Biochemist: The target is a SEC-C domain-containing protein from Gammaproteobacteria, with the sequence: MQYFDLPELSNNLLEKLGVEDLQKIPVHPEPSAKPLNCLNNVIAYIEKYGGSVQFGWIFSCLGNISIKMTAHAVVKMPDNSLVCVTPNEYRTGLLKFAPDSSVETLIKHNFLPTKFVPLISDQSLSEYIAIEVEQDKLRMENHGVVAQSDLNQFQMRASLLYPAILSLAKKYTGRNDQCYCGSGKKNKKCCG

The starting minibinder is: MILELTEEPLSLEEVRRILRRVDIRQRGRSVTPSGVAIFQLVLRDRRTGEPVRFGVATYAPMTAREIIREFRRHPEFLQFFLNAAKRALLAARQ

Predicted complex (target, then binder):
Amino acid sequence: MQYFDLPELSNNLLEKLGVEDLQKIPVHPEPSAKPLNCLNNVIAYIEKYGGSVQFGWIFSCLGNISIKMTAHAVVKMPDNSLVCVTPNEYRTGLLKFAPDSSVETLIKHNFLPTKFVPLISDQSLSEYIAIEVEQDKLRMENHGVVAQSDLNQFQMRASLLYPAILSLAKKYTGRNDQCYCGSGKKNKKCCG
Amino acid sequence: MILELTEEPLSLEEVRRILRRVDIRQRGRSVTPSGVAIFQLVLRDRRTGEPVRFGVATYAPMTAREIIREFRRHPEFLQFFLNAAKRALLAARQ
């Protein structure tokens, strides 16, 4: 199952996620900046142009049933404005970002963690999230690399849950909601 | 055999001995639907020609050459991947 960019986060959802200050910030990477490399991109930028590191979260969703919070690093400019310096070809020039300096304490080997937050109570969703959490821990413990055999085992275990997760995604996606498949279309004009 | 198919995981010293005996090469590269690069690697015993094949998924902008260099600099890295490969081979024999 694929996570996609969250179009909006309600104030109630922000409170559940522990998010105090969600901002839309510009994305202006240097030509040398690399995807999946946010902390190093930020450090390189600051060494050239100044500013400081700002840690926080970016957000994606699995239908309306769970939220993926991906820890991220951006540049805080001397005027206190925030700018993302990591390439993101799936963004429209703005990144939804929630500052959270406590993320710094969670870094391992220059890798930033992911959190998974269920929006509904369901046993299959809990098992699916547990697999994603286990995979993220392994990624971070091993310096951003994972044995393909372990990745295949995670994917095999997750695939046994796909029918249940798909059923949940359909159940909790209304006709006028963004489709749970990530097409960017309304559900009624896509899978619904 | 490079990988003894016992349930005991490879020790770091065993991995160091393996590193002295093998050439390591990239035999392929693929990308998952989520954009994760997977490098297909082969360790080949210089004396016997025996291969051990495994994949390394990377969430960082690394090349296979850089990964192989890290295996030789930090044998505990290779220990992790060889034990994962060993577990997969043991499971496939069931």

Structural biologist: All the structures and outcomes here are computed predictions rather than measurements.

Biochemist: The first trial is p.Gly55Tyr in the binder. Which binds more tightly, the variant or our reference, the starting design?

Structural biologist: The reference is predicted to. Its Gly55, in the third strand, forms a backbone-to-backbone hydrogen bond with target Gln148. With tyrosine there, the binder has no reliable placement on the target. A bulky ring may keep the two backbones apart.

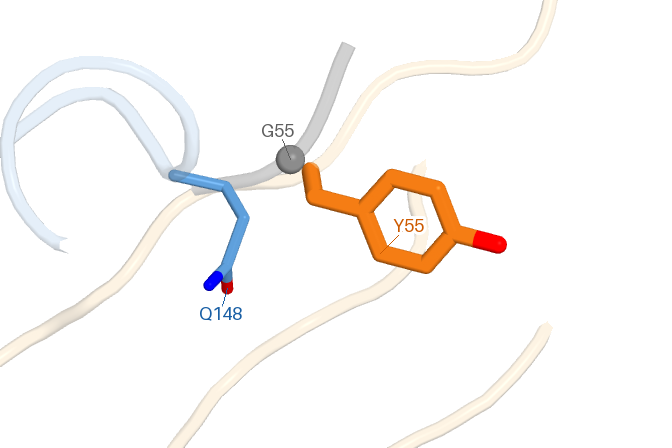
Binder substitution p.Gly55Tyr is shown beside target Gln148, with the old residue gray, the new one orange and the target blue. These views use one predicted model apiece and draw its polar contacts as dashes; the text counts only contacts that most of the models share.

Biochemist: What affinity change is expected with a smaller side chain, p.Gly55Ser?

Structural biologist: A predicted decrease. Again, no trustworthy complex emerges to compare with glycine's pairing to target Gln148. Since even serine fares worse, I infer that this position needs either glycine's tiny size or its backbone freedom.

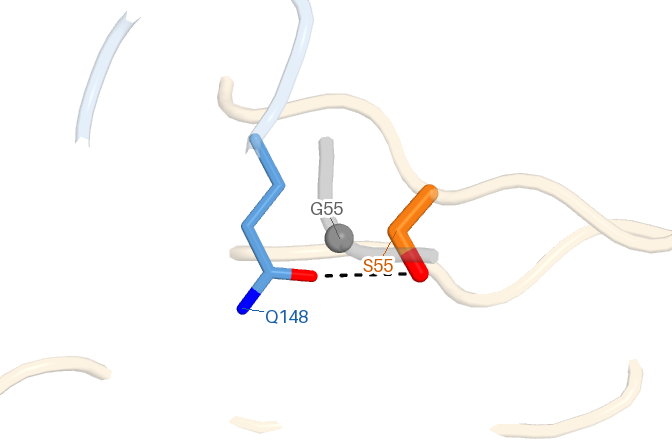
Binder substitution p.Gly55Ser is shown with target Gln148.

Biochemist: I only have budget for variants that improve binding. Does p.Pro61Ala with p.Ala84Phe and p.Ala85Asn qualify?

Structural biologist: It doesn't; predicted binding goes down. In the reference, the binder's loop residue Pro61 rests against target Lys34 and Asn37. In its third helix, Ala84 makes a backbone hydrogen bond to target Ser149, which Ala85 just grazes. The variant's placement is uncertain, and I can't blame any single substitution.

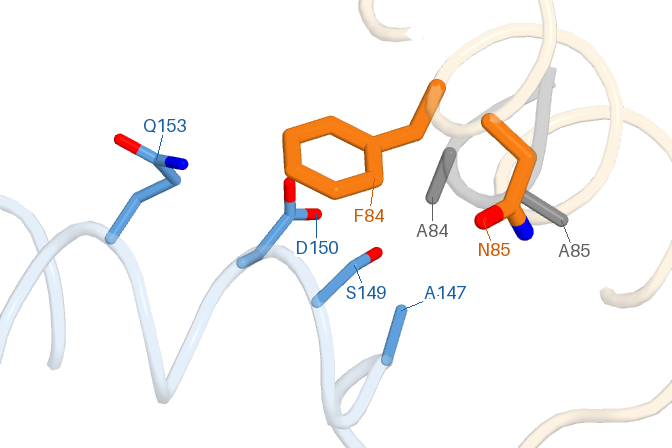
Substitutions p.Ala84Phe and p.Ala85Asn are overlaid on the reference pose, near target Ala147, Ser149, Asp150 and Gln153.

Biochemist: What should p.Phe80Asn do to complex formation?

Structural biologist: It is predicted to favor it, so this variant becomes the reference. Phe80, in the binder's third helix, lies against target Leu138 and Asn142, whereas asparagine only brushes Asn142. Reduced contact doesn't explain the gain, though a small amide may suit that polar neighbor better than a large hydrophobic ring does.

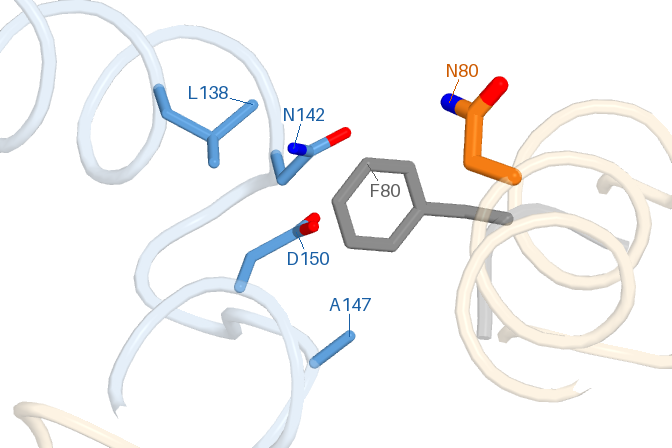
Binder substitution p.Phe80Asn is shown with target Leu138, Asn142, Ala147 and Asp150.

Biochemist: Compare that reference with a variant adding p.Gly55Gln, p.Ala60Leu and p.Ala84Asn. Which holds the target more tightly?

Structural biologist: The reference, by a wide predicted margin. Its Gly55 and Ala84 hydrogen-bond to target Gln148 and Ser149, respectively, and its loop residue Ala60 sits against target Phe111. The variant can't be positioned with confidence. Losing glycine is a plausible cause, given the earlier trials, but the other substitutions could contribute.

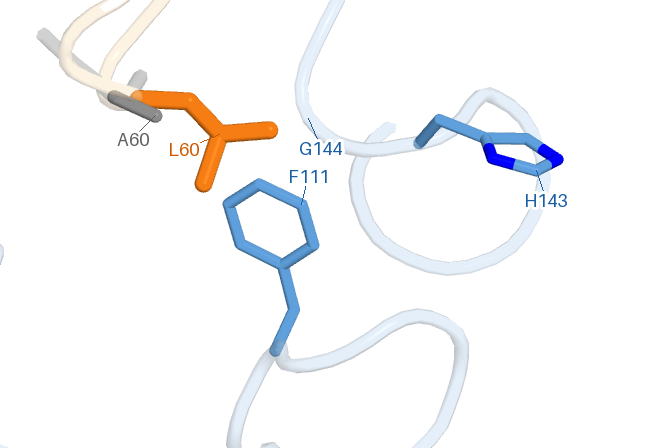
Substitution p.Ala60Leu is overlaid on the reference pose, beside target Phe111, His143 and Gly144.

Biochemist: How is affinity expected to change with p.Ala84Leu alone?

Structural biologist: It is expected to fall. Alanine's backbone hydrogen bond to target Ser149 gives way to glancing contacts with target Ala147, Ser149 and Asp150. Binder Arg87 also loses its salt bridge to that aspartate. The larger side chain may nudge the helix away from its polar partners.

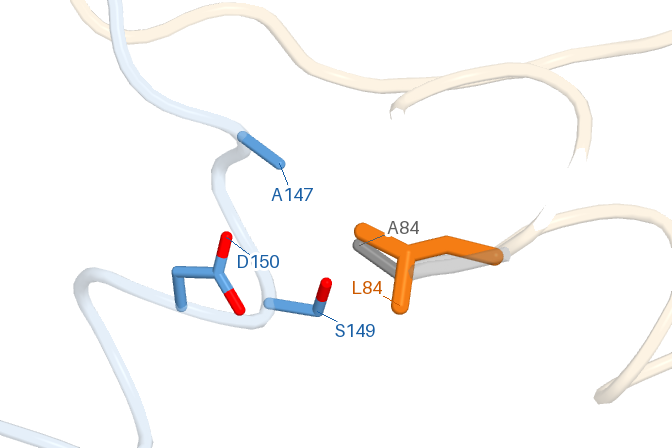
Binder substitution p.Ala84Leu is shown with target Ala147, Ser149 and Asp150.

Biochemist: Does the combination of p.Val56Leu, p.Thr58Val and p.Glu70Leu earn a place in my budget?

Structural biologist: It does; predicted binding goes up, and all three enter the reference. In the binder's third strand, Val56 and Thr58 only skim the target around Val145, while Leu56 and Val58 both pack against that residue. In its second helix, Glu70 has no consistent partner, and Leu70 just reaches the same valine. Together they may give target Val145 a more hydrophobic surround, but this trial can't divide the credit.

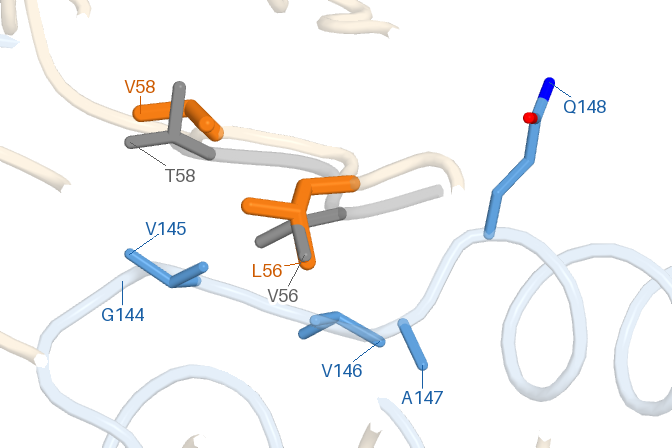
Binder substitutions p.Val56Leu and p.Thr58Val are shown along target Gly144 through Gln148.

Biochemist: What is your prediction for complex formation with p.Tyr59Asp?

Structural biologist: It is predicted to be strongly disfavored. Tyr59, in the loop after the binder's third strand, lies against target Arg139, Gly144 and Val146, and shares a backbone hydrogen bond with that glycine. Aspartate yields no dependable bound arrangement. Although a carboxylate could in principle pair with arginine, it probably can't replace the ring's broad packing surface.

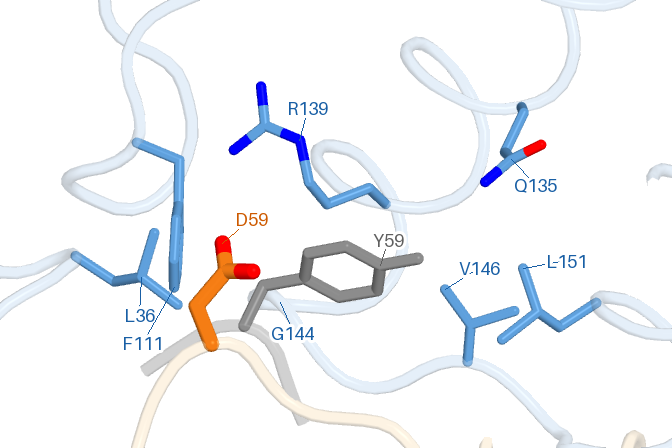
Substitution p.Tyr59Asp is overlaid on the reference pose, among target residues including Arg139, Gly144 and Val146.

Biochemist: Which binds more tightly, the p.Arg87Gln variant or the reference?

Structural biologist: The reference, according to the predictions. Arg87, in the binder's third helix, makes only slight contact with target Asp150 here, although the pair forms a salt bridge in the starting design. Glutamine keeps no regular contact. Removing the positive charge probably costs an attraction to that aspartate.

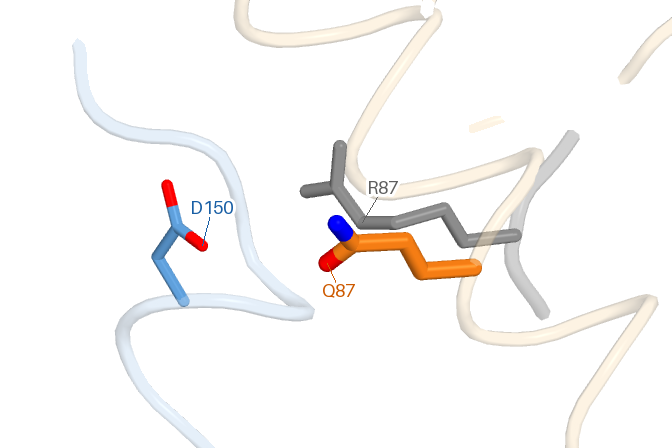
Binder substitution p.Arg87Gln is shown with target Asp150.

Biochemist: What is the expected affinity change for p.Pro61Leu?

Structural biologist: A large predicted decrease. Binder Pro61 fits against target Lys34 and Asn37, whereas leucine meets target Lys34 and Pro35. That exchange alone hardly explains so large an effect. Proline restricts its own backbone, so it may also hold the binder loop carrying Tyr59 in a useful shape.

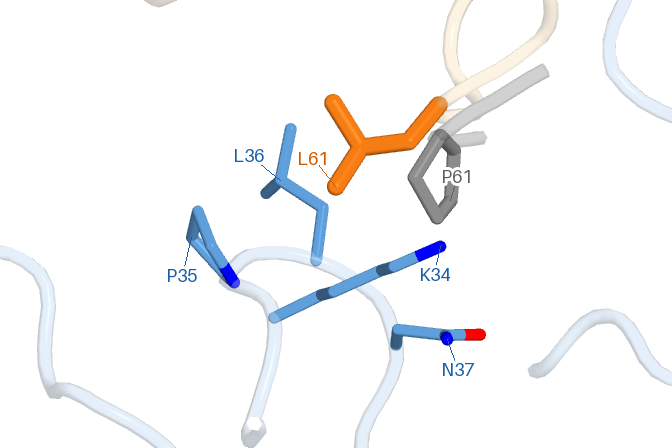
Binder substitution p.Pro61Leu is shown with target Lys34, Pro35, Leu36 and Asn37.

Biochemist: Would p.Asn80Met qualify for my budget?

Structural biologist: It wouldn't; computed binding goes down. Methionine presses against target Asn142, which binder Asn80 only grazes. Both methionine and phenylalanine thus make more contact than asparagine yet fare worse, suggesting that this position prefers a smaller, polar side chain.

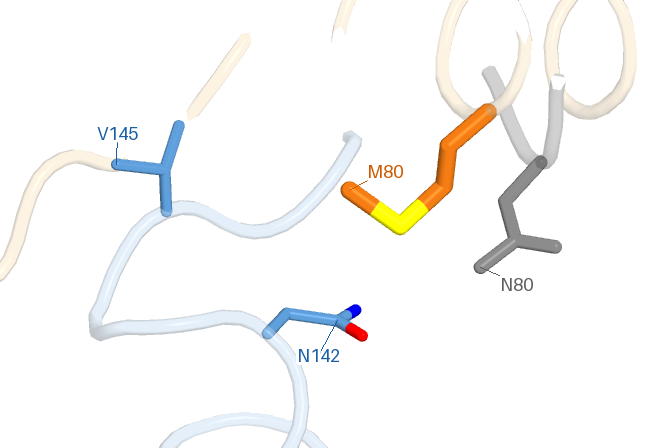
Binder substitution p.Asn80Met is shown with target Asn142 and Val145.

Biochemist: How should p.Phe81Val affect complex formation?

Structural biologist: Formation is predicted to be favored, and Val81 joins the reference. Phe81, in the binder's third helix, spans target Val145, Val146 and Ala147, while valine keeps only the packing with Ala147. However, binder Phe77 gains a backbone hydrogen bond to target Asn142, and binder Asn80 now nestles against that residue too. Removing bulk may let the helix settle more comfortably.

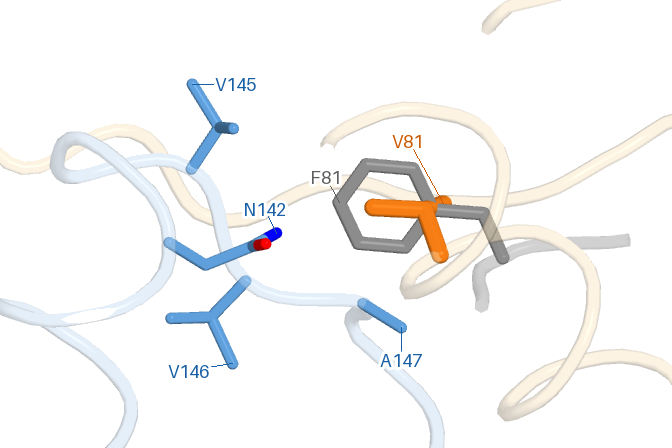
Binder substitution p.Phe81Val is shown with target Asn142, Val145, Val146 and Ala147.

Biochemist: Compare the reversion p.Leu56Val with this reference. Which is tighter?

Structural biologist: Neither; their predicted binding looks equivalent, so Leu56 stays. Leucine contacts target Val145 and Val146. Valine retains the first, while binder Ile38 picks up packing with target Gln148. This suggests that the earlier three-substitution gain owes more to binder Val58, Leu70 or both, although the background now differs.

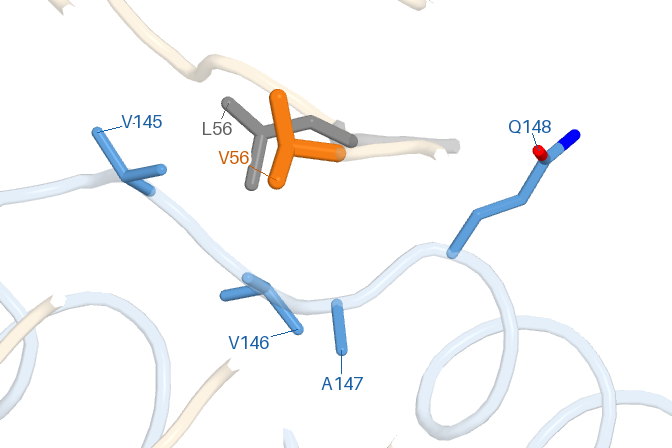
Binder substitution p.Leu56Val is shown along target Val145 through Gln148.

Biochemist: What change in affinity do you expect from p.Phe77Tyr?

Structural biologist: None to speak of is predicted, and the reference keeps Phe77. Both rings, on the binder's third helix, lie against target Asn142 and His143. Tyrosine makes a hydrogen bond to target His109, but the backbone bond to Asn142 is absent. Those changes may offset each other.

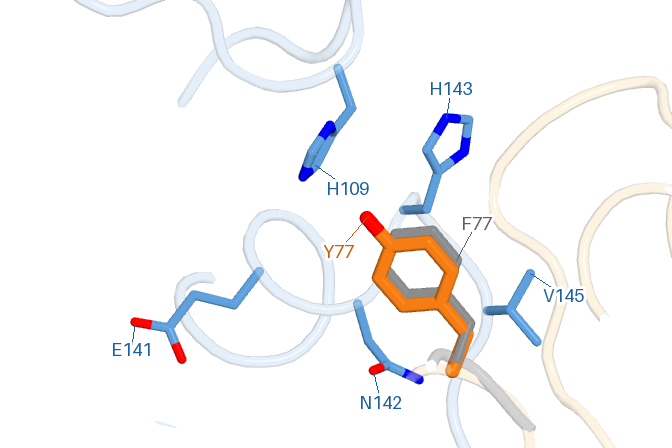
Binder substitution p.Phe77Tyr is shown among target residues including His109, Asn142 and His143.

Biochemist: If I pay only for improved binding, does p.Tyr59Leu make the cut?

Structural biologist: No; predicted binding drops sharply. Leucine preserves the backbone hydrogen bond to target Gly144 and the packing with target Arg139 and Gly144. It loses tyrosine's packing with target Val146, though, and binder Pro61 no longer rests on target Lys34. Hydrophobicity alone seems insufficient, perhaps because a branched side chain lacks the ring's reach and flat face.

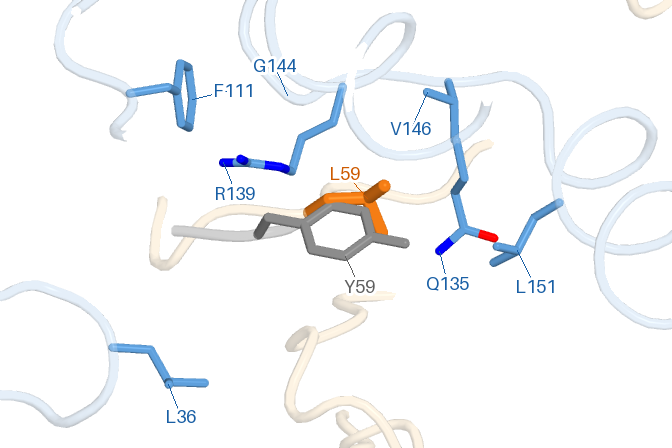
Binder substitution p.Tyr59Leu is shown among target residues including Arg139, Gly144 and Val146.

Biochemist: And what would p.Tyr59Phe do to complex formation?

Structural biologist: It is predicted to leave it essentially unaffected, so Tyr59 remains. Phenylalanine reproduces the packing against target Arg139, Gly144 and Val146, along with the backbone hydrogen bond. Set beside aspartate and leucine, this suggests that the aromatic ring matters and the hydroxyl is dispensable.

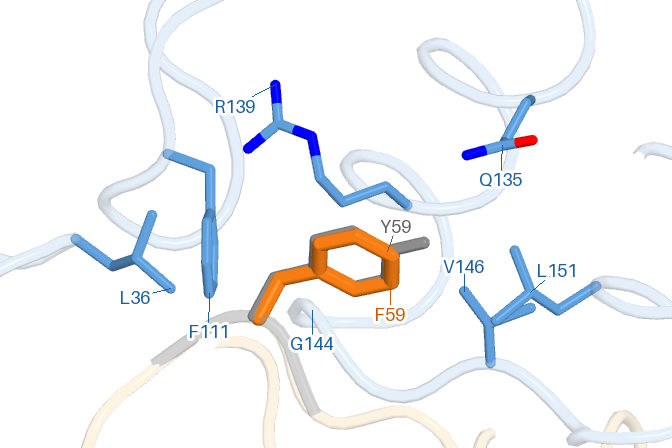
Binder substitution p.Tyr59Phe is shown among target residues including Gln135, Arg139, Gly144 and Val146.

Biochemist: Between the p.Pro33Val variant and the reference, which binds more tightly?

Structural biologist: Neither, as modelled, so the reference stands. Binder Pro33 sits in a loop and lightly touches target Glu89, while valine has no persistent partner. Elsewhere, binder Ala57 gains packing with target Leu151, and binder Phe77 loses its backbone hydrogen bond to target Asn142. This proline appears peripheral to the interface.

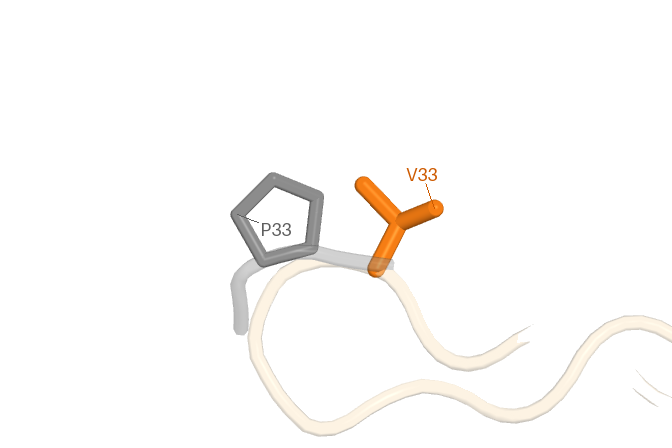
Binder substitution p.Pro33Val is shown with the reference binder overlaid on the variant's pose, with no target residue near enough to draw.

Biochemist: Which design comes out best overall?

Structural biologist: The current reference, which is predicted to bind far better than the start and has a confidently modelled interface. It carries p.Val56Leu, p.Thr58Val, p.Glu70Leu, p.Phe80Asn and p.Phe81Val.

Its sequence is: MILELTEEPLSLEEVRRILRRVDIRQRGRSVTPSGVAIFQLVLRDRRTGEPVRFGLAVYAPMTAREIIRLFRRHPEFLQNVLNAAKRALLAARQ

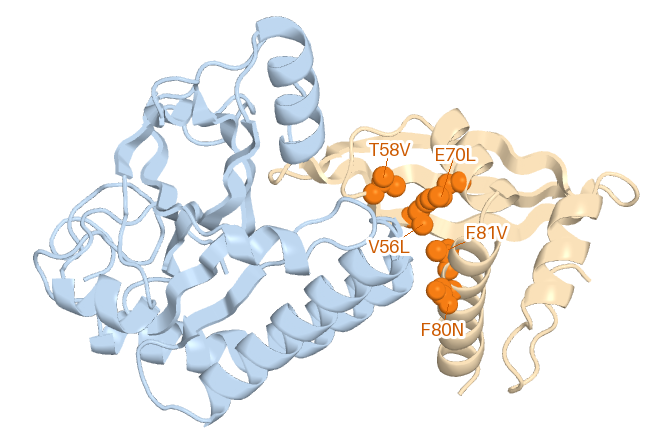
The whole final complex is shown with the target pale blue, the binder pale orange and the side chains that differ from the start as orange spheres.

Biochemist: So what does this target want from a binder?

Structural biologist: The predictions favor backbone pairing along its strand, with binder Gly55, Ala57 and Tyr59 bonding to target Gln148, Val146 and Gly144, respectively. On the binder, they favor glycine at 55, tyrosine or phenylalanine at 59, and proline at 61. They also favor hydrophobic side chains around target Val145, supplied as a group by binder positions 56, 58 and 70, with leucine or valine serving equally at 56.

Along the binder's third helix, the preference is for polar asparagine at 80 beside target Asn142, compact valine at 81 against target Ala147, small alanine at 84 by target Ser149, and positively charged arginine at 87 opposite target Asp150. Either phenylalanine or tyrosine suits binder position 77.

The predictions argue against adding a side chain at binder position 55, removing the ring at 59, replacing Pro61 or neutralizing Arg87. They also disfavor bulky hydrophobic residues at binder positions 80, 81 and 84, even where those touch more of the target.